Minibinder design against the photosystem II protein PsbQ

The site on PsbQ from Synechococcus sp. RSCCF101 poses a problem of mixed chemistry. Its helices present leucine, valine and aromatic side chains among arginines and glutamates, so a binder has to cover nonpolar surface while accommodating the charges beside it. The starting design is a 67-residue minibinder that lays two helices and a C-terminal loop across this face. All structures and outcomes described here are computational predictions, with no experimental test behind them.

Target sequence, possibly one domain of the protein: MTRAAAALLIALTSAGCSLSPPGGVITQEERDELRTRLLRGFEQVRSYSYVMIHGAEPCPFALGVIKAAPTLLDDMEAARVQAQPLLDDPAEAPAVASRLKVLASWISEVRESRELAFEVMRDQCPDS

Starting binder sequence: MEEESEEEEFELAEKLQEKYQKILRKLIKYYRKNKGKPNPEEIKKLKEYFEIQQKYKELLAKYLVPN

The predicted pose of the binder on its target:
């Protein structure tokens, strides 16, 4: 019992730690989870960036952008990788190209916001 | 019919994303020049387009990661 339980836990941990290669087929559940993370993460970064830019106390929100952006960027890259092969399907290619342009715009926005957040931390937040 | 409506909404959302990006980049540029004192008129424009983008965020996410 204890050895079998430990082996099961190790196997689950190893499977979770060794994620499928990027660009592999993901399940419907994984697609739904990715979409949810993208939506919530992007909304979070946008809200922090907005307050960072115009708020009276930008430092907590600049830090919020810095902390949230890496995971969001990883999820956006995962979405890009999932969409990229569909460009090879002539029936899908125009719609997929449009999706990739929007995704590239989101990625660029998050990267620029992160760069500004680092500048805010350096220039306006002592002890950073 | 519903498909055409969703496609038309996506095209609108895509255009609004482009406008939002343009305003944001201009605001970031002014923020950097003015050492954290951005142009109030550009902040108002950003808020207007931010609220519009919040309306379309779920549609855009659905198109970025389709079922």
């Amino acid at each position: 019992m204890t050895r079998a339980a430990a082996a099961l836990l190790i196997a689950l941990t190893s499977a979770g730690c060794s994620l499928s290669p990027p660009g592999g087929v993901i399940t419907q559940e994984e697609r739904d989870e990715l979409r949810t993370r993208l939506l919530r993460g992007f909304e979070q970064v946008r809200s922090y960036s907005y307050v960072m830019i115009h708020g009276a106390e930008p430092c907590p929100f600049a830090l919020g952008v810095i902390k949230a952006a890496p995971t969001l960027l990883d999820d956006m890259e995962a979405a890009r990788v999932q969409a990229q092969p569909l460009l090879d399907d002539p029936a899908e290619a125009p719609a997929v190209a449009s999706r990739l342009k929007v995704l590239a715009s989101w990625i660029s926005e998050v990267r620029e916001s992160r760069e500004l957040a680092f500048e805010v931390m350096r220039d306006q937040c002592p002890d950073s | 019919m519903e498909e055409e409506s969703e496609e038309e909404e996506f095209e609108l959302a895509e255009k609004l994303q482009e406008k939002y990006q343009k305003i944001l980049r201009k605001l970031i540029k002014y923020y950097r020049k003015n050492k954290g004192k951005p142009n109030p008129e550009e902040i108002k424009k950003l808020k207007e387009y931010f609220e519009i983008q919040q309306k379309y965020k779920e549609l855009l996410a659905k198109y970025l990661v389709p079922n």

Each design is made from, and compared with, the best one so far, called the baseline. Mutations are always in the binder.

Design 1. Gln17His, Glu58Pro and Leu64Phe are together predicted to weaken binding. In the first helix, Gln17 hydrogen-bonds to the target's Arg46, Ser105 and Glu109. Histidine keeps the bond to Arg46 and trades the others for a bond to target Trp106 and packing against Phe42. In the second helix, Pro58 nearly loses touch with target Leu39, while Phe64 stays on the target's Val102, Leu103 and Trp106 but leaves Arg99. Proline lacks the backbone NH that a helix needs, so it may contribute to the loss.

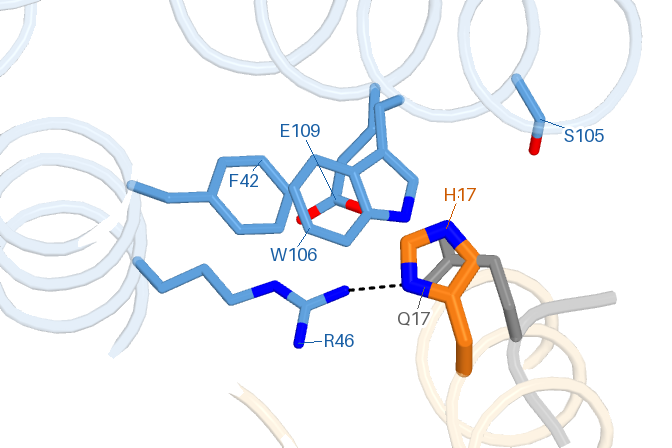
Gln17His beside target Phe42, Arg46, Ser105, Trp106 and Glu109, with the old side chain in gray, the new one in orange and target residues in blue. The close-ups each come from a single predicted structure, whose polar contacts are dashed; a bond that most other predictions lack is treated as absent in the text.

Design 2. Leu46Val with Val65Thr scores below the baseline. Binder Leu46 only grazes target Tyr50, and valine has no lasting contact there. In the terminal loop, Val65 rests against the target's Arg31, Leu34 and Arg35. Threonine still hydrogen-bonds to Arg35 but no longer packs against it. A hydroxyl in place of a methyl may suit this spot less well, although valine's modest helix propensity at position 46 could also matter.

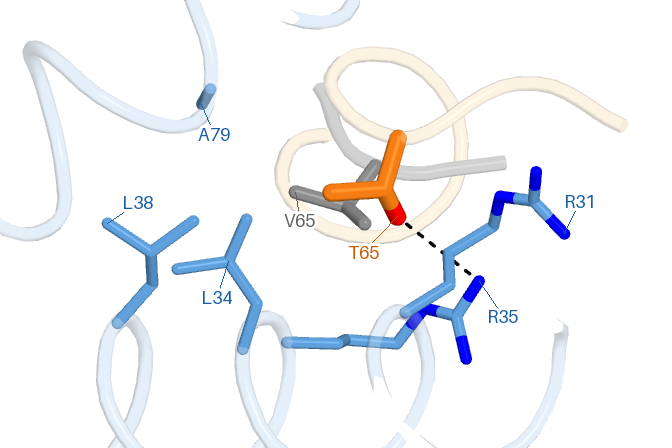
Val65Thr near target Arg31, Leu34 and Arg35.

Design 3. Ala13Ile and Arg25Gln give a predicted gain. Position 13, in the first helix, has no steady target contact before or after. Arg25 forms a salt bridge with target Glu112 and a hydrogen bond to Ser108, whereas glutamine simply hydrogen-bonds to Glu112. Binder Gln21 now bonds to Glu112 as well, and binder Ile43 reaches target Ile53. The contacts do not clearly explain the gain, but the salt bridge appears dispensable. Both mutations enter the baseline.

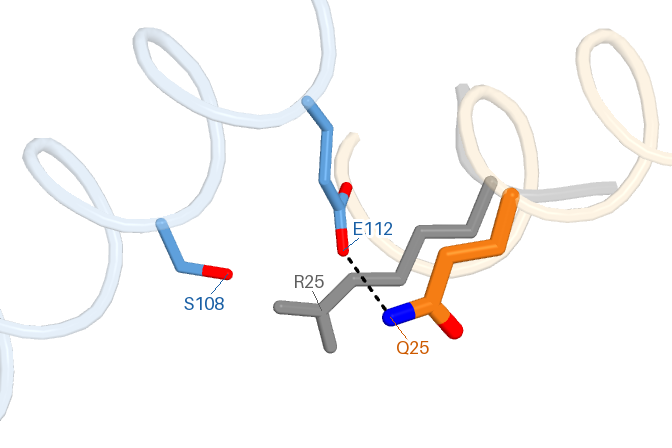
Arg25Gln with target Ser108 and Glu112.

Design 4. Tyr31Arg, Lys47Pro and Glu58Tyr bring a large predicted loss. Late in the first helix, Tyr31 covers the target's Leu116 and Val120 and hydrogen-bonds to Asp123. Arginine keeps Leu116 and bonds to target Gln124 but leaves Val120. Pro47 gives up the lysine's packing against target Tyr50, and Tyr58 finds no steady partner. Removing a ring from nonpolar surface and putting proline into the second helix are both plausible causes.

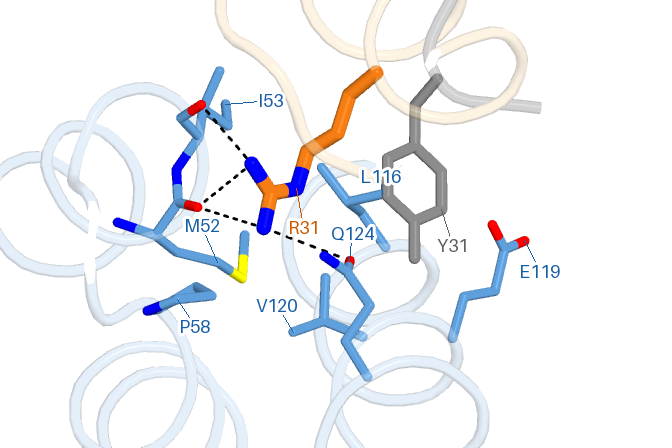
Tyr31Arg near target Leu116, Val120 and Gln124.

Design 5. The pair Ala61Ser and Val65Phe is computed to be unfavorable. Ala61, in the second helix, sits against the target's Arg35 and Leu39, and the more polar serine keeps only Arg35. Phe65 retains the valine's contacts and extends to target Leu38 and Ala79. That extra reach yields no net benefit here, perhaps because serine is a poorer neighbor for Leu39 and a poorer helix former than alanine.

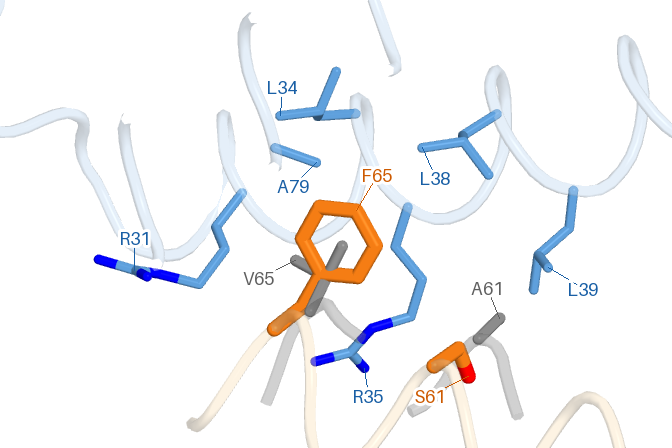
Val65Phe and Ala61Ser among target Arg31, Leu34, Arg35, Leu38, Leu39 and Ala79.

Design 6. Leu24Ala and Val65Asn are predicted to weaken binding severely. In the baseline, Leu24 of the first helix lies against target Glu109, and Val65 rests on the target's Arg31, Leu34 and Arg35. The mutant cannot be placed on the target with confidence, so its contacts cannot be interpreted. Removing nonpolar bulk at two separate sites may be more than the interface can absorb.

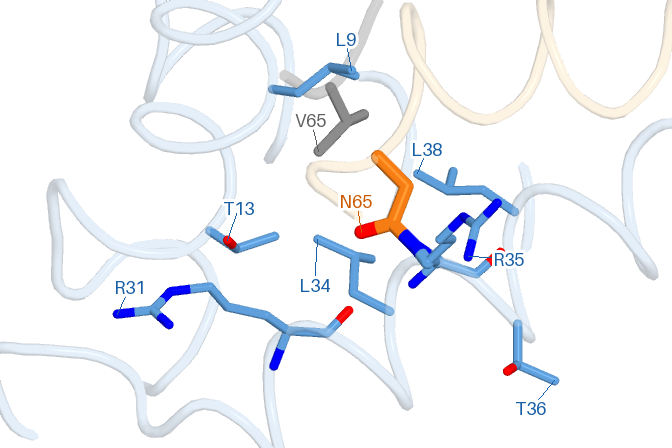
Val65Asn with target residues including Arg31, Leu34, Arg35 and Leu38.

Design 7. With Ile43Tyr and Leu64Ala, the binder scores far below the baseline. Tyr43, early in the second helix, keeps the target's Tyr50 and His54 but loses Ile53. At the other end of that helix, Leu64 lies on the hydrophobic patch of target Val102, Leu103 and Trp106, while alanine touches only Leu38. Uncovering this patch is a likely cost, though the tyrosine may share responsibility.

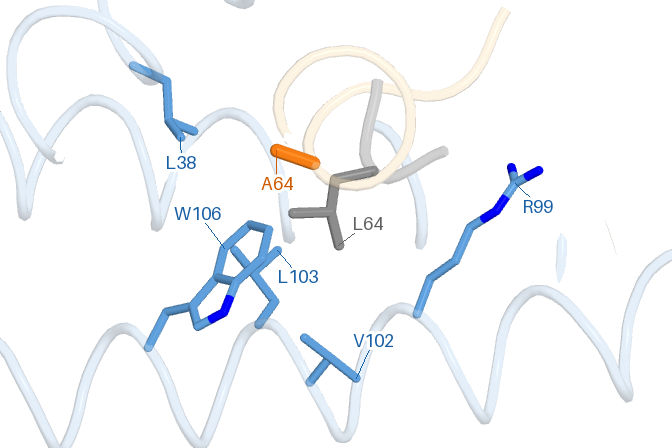
Leu64Ala beside target Leu38, Val102, Leu103 and Trp106.

Design 8. Ile43Leu, Phe50Trp and Tyr63Leu, all in the second helix, are predicted to strengthen binding. Binder Phe50 contacts only target Arg46, whereas the larger indole also spreads over the target's Ser47 and Tyr50. Leu43 keeps target Tyr50 and His54 and leaves Ile53, which binder Tyr31 picks up. Leu63 stays against target Arg99 without the tyrosine's hydrogen bond to Ser98. Broader aromatic packing is a reasonable explanation, since the gain comes despite several lost hydrogen bonds, but no mutation is isolated. All three are carried forward.

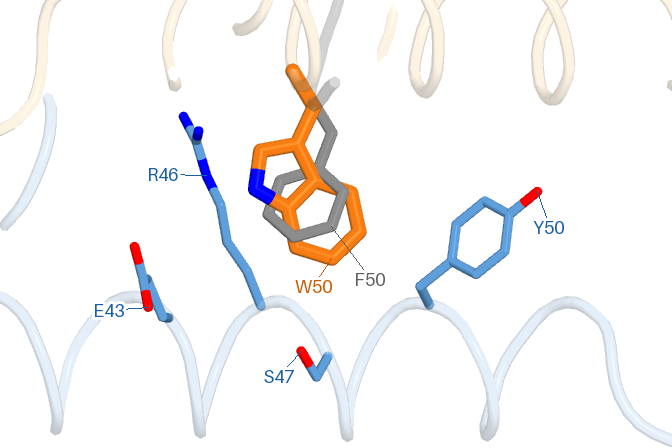
Phe50Trp with target Glu43, Arg46, Ser47 and Tyr50.

Design 9. Tyr20Phe, Trp50Phe and Val65Ile are computed to be strongly unfavorable. Phe20, in the first helix, packs against the target's Arg46 and Glu109 as tyrosine does. Ile65 adds target Leu38 and Ala79 to the valine's partners, while Phe50 withdraws from target Ser47 and Tyr50. Elsewhere, binder Glu14 loses its salt bridge to target Lys101. The smaller ring at position 50 is one candidate cause, and the added loop contacts evidently do not rescue the design.

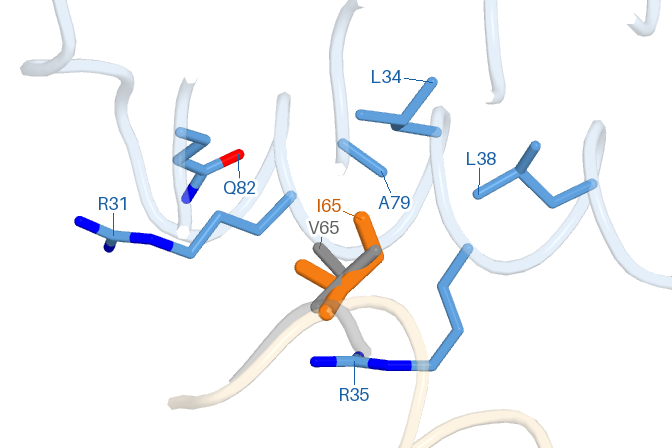
Val65Ile among target Arg31, Leu34, Arg35, Leu38 and Ala79.

Design 10. Gln25Val and Lys62Arg leave predicted binding about the same. In this baseline Gln25 only brushes target Glu112, and valine makes no steady contact. Lysine and arginine at position 62, late in the second helix, both stay at the fringe of target Arg35. Such marginal positions probably have little to gain or lose from these mutations, and neither is kept.

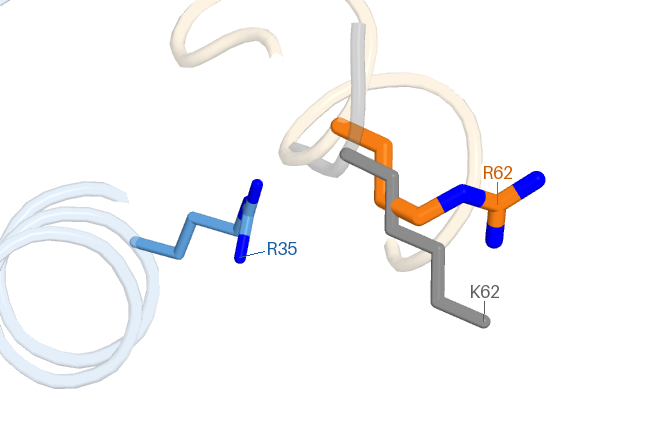
Lys62Arg near target Arg35.

Design 11. Glu14Val, Leu24Phe and Val65Phe score level with the baseline. Val14, in the first helix, keeps target Val102 but gives up the glutamate's hydrogen bond to Ser98 and salt bridge to Lys101. Phe24 lies against target Glu109 as leucine does. Phe65 reaches the target's Ala79 and Gln82 but loses the backbone hydrogen bond to Arg35. Added packing may offset the lost polar contacts, or each change may matter little. The baseline stands.

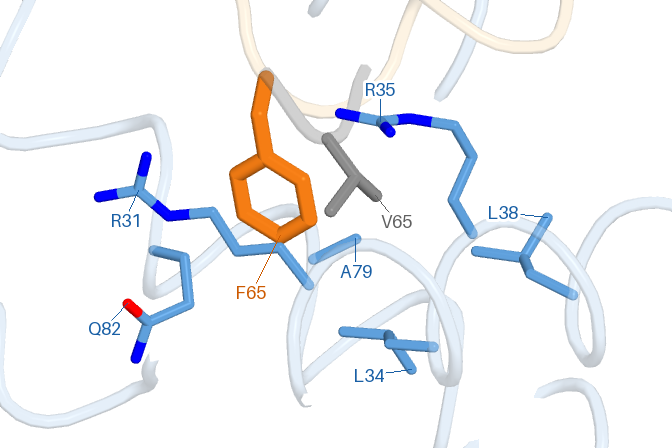
Val65Phe with target Arg31, Leu34, Arg35, Ala79 and Gln82.

Design 12. A binder carrying Trp50Phe and Gln53Lys is predicted to bind much more weakly. Phe50 holds the target's Arg46 and Ser47 but loses Tyr50. One turn along the helix, Gln53 hydrogen-bonds to target Arg46, while lysine only packs against it and forms a salt bridge with target Glu109. The new ion pair comes with a positive charge beside an arginine, which may compound the cost of the smaller ring.

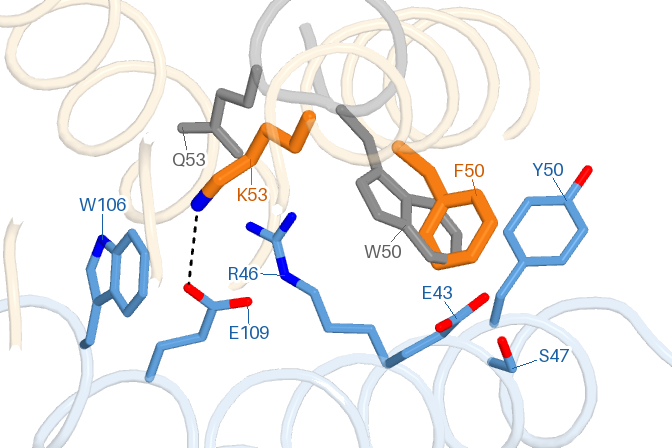
Trp50Phe and Gln53Lys near target Arg46, Ser47, Tyr50 and Glu109.

Design 13. Phe10Arg with Gln21Leu is computed to be favorable. Early in the first helix, Phe10 has no steady contact in this baseline, whereas arginine lies against the target's Ala95 and Ser98. Gln21 hydrogen-bonds to target Glu109 and the backbone of Ser105, and leucine replaces those bonds with packing across Ser105, Ser108 and Glu109. Binder Gln25 also regains its bond to target Glu112. The carbon portions of these polar target residues may make a good seat for leucine, though the arginine could equally contribute. Both mutations join the baseline.

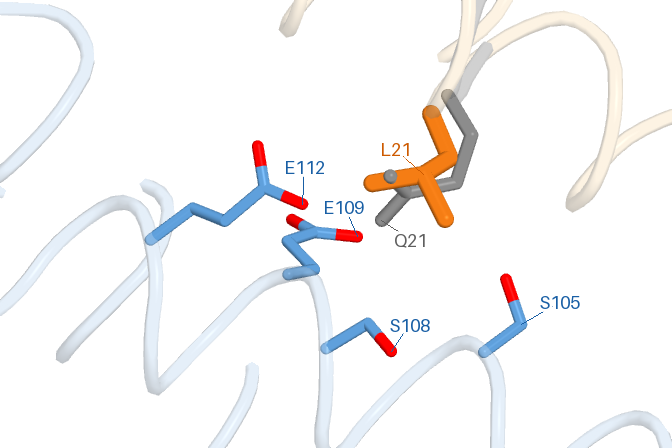
Gln21Leu with target Ser105, Ser108, Glu109 and Glu112.

Design 14. Leu21Val and Leu64Glu produce a large predicted loss. The shorter Val21 keeps target Glu109 but no longer reaches Ser105 or Ser108. Glu64 leaves the target's Val102, Leu103 and Trp106 and only skims Arg35 and Leu39, and the whole binder shifts on the target. Burying a carboxylate against hydrophobic side chains is costly, which may explain the displacement.

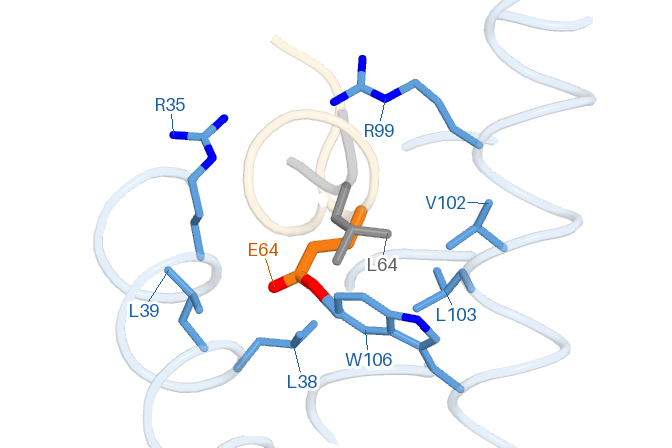
Leu64Glu near target Arg35, Leu39, Val102, Leu103 and Trp106.

Design 15. Arg10Phe, Gln25Arg and Trp50Phe, each restoring a starting residue, score below the baseline. Phe10 leaves the target's Ala95 and Ser98 and just grazes Arg99. Arg25 recovers the salt bridge to target Glu112, while Phe50 again contacts only target Arg46. Binder Tyr20 also loses a hydrogen bond to that arginine. The salt bridge apparently cannot make up for the packing lost at positions 10 and 50.

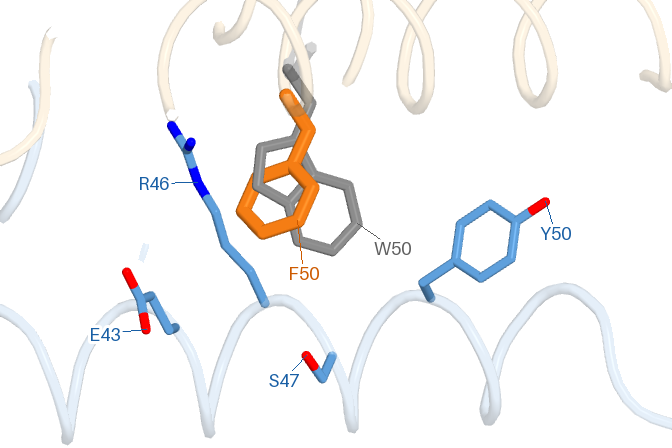
Trp50Phe beside target Arg46, Ser47 and Tyr50.

Design 16. Leu43Ile and Leu64Glu are predicted to weaken binding greatly. Ile43 keeps the target's Tyr50 and His54 and adds Ile53. Glu64 stays on target Trp106 but loses Val102 and Leu103. Because isoleucine occupies position 43 in earlier baselines and sheds no contact here, the charge at position 64 is the likelier cause, consistent with design 14.

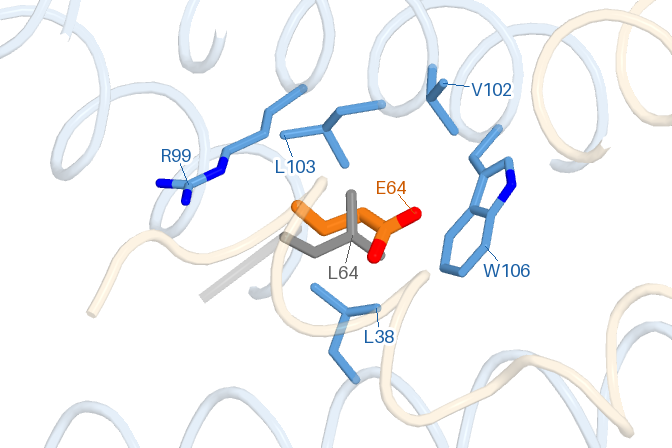
Leu64Glu with target Val102, Leu103 and Trp106.

Design 17. The combination of Tyr31Trp, Leu43Ala and Gln53Ser scores far below the baseline. Trp31 still covers the target's Ile53, Leu116 and Val120 but lacks the tyrosine's hydrogen bond to Gln124. Ala43 keeps only target His54, letting go of Tyr50. Ser53 preserves the bond to target Arg46 and touches Phe42, while binder Trp50 loses target Ser47. Thinner packing around target Tyr50 may contribute, but the three effects cannot be separated.

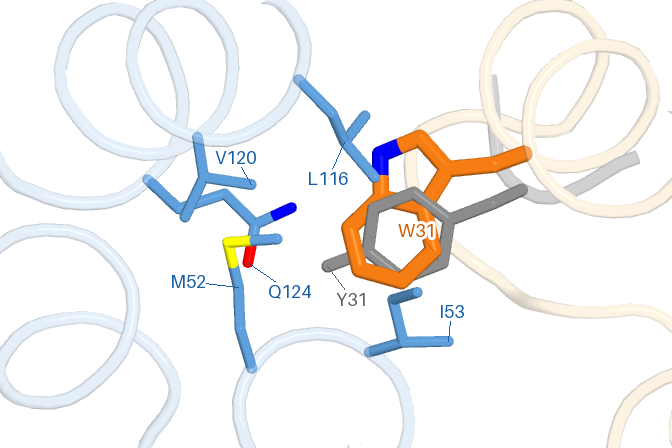
Tyr31Trp among target Ile53, Leu116, Val120 and Gln124.

Design 18. Gln17Thr and Lys47Phe are computed to be roughly neutral. Threonine loses the glutamine's hydrogen bonds to the target's Arg46, Ser105 and Glu109 and has only faint contact with Val102, Ser105 and Trp106. Phe47 packs against target Tyr50 as lysine does. The contacts do not explain why so little changes; the hydrogen bonds may add little net stability, or the new ring may compensate. Neither mutation is retained.

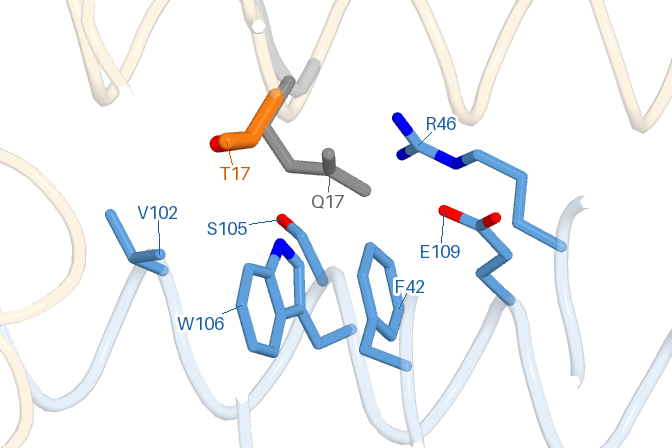
Gln17Thr near target Arg46, Val102, Ser105, Trp106 and Glu109.

The best binder overall is design 13, which carries Phe10Arg, Ala13Ile, Gln21Leu, Arg25Gln, Ile43Leu, Phe50Trp and Tyr63Leu. It scores far above the starting design, and its interface is modelled with confidence.

Final binder sequence: MEEESEEEERELIEKLQEKYLKILQKLIKYYRKNKGKPNPEELKKLKEYWEIQQKYKELLAKLLVPN

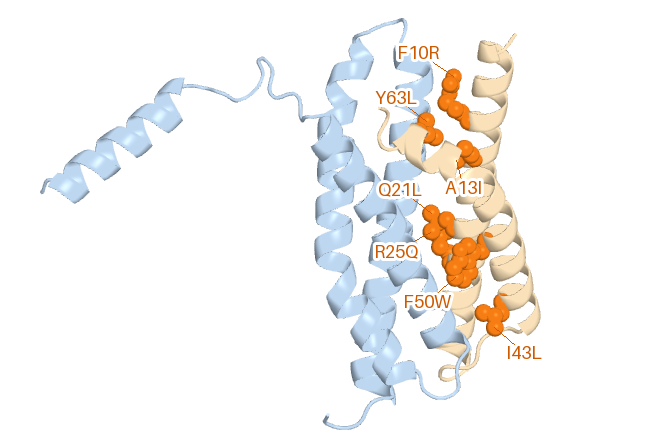
The final complex, with the target in pale blue, the binder in pale orange and side chains that differ from the start as orange spheres.

The predictions favor a binder that covers this target's nonpolar surface with well-fitted side chains, although every inference rests on mutations made in combination. The clearest preferences are leucine at binder position 64, on the target's Val102, Leu103 and Trp106, and tryptophan at position 50, across the target's Arg46, Ser47 and Tyr50. Every design that replaces either one scores below its baseline. The predictions also favor Tyr31 over target Leu116 and Val120, Leu43 against target Tyr50 and His54, Leu21 along target Ser105 to Glu109, and Arg10 beside target Ala95 and Ser98. Binder Val65 suits the target's Arg31, Leu34 and Arg35, and no design with a larger residue there brings a predicted gain.

Among polar contacts, the predictions favor keeping binder Gln53 on target Arg46, while the bonds made by binder positions 14, 17 and 25 appear more negotiable. They argue against a charged or very small residue at position 64, polar residues at 65, lysine beside target Arg46, proline within the second helix, and giving up packing in exchange for a salt bridge.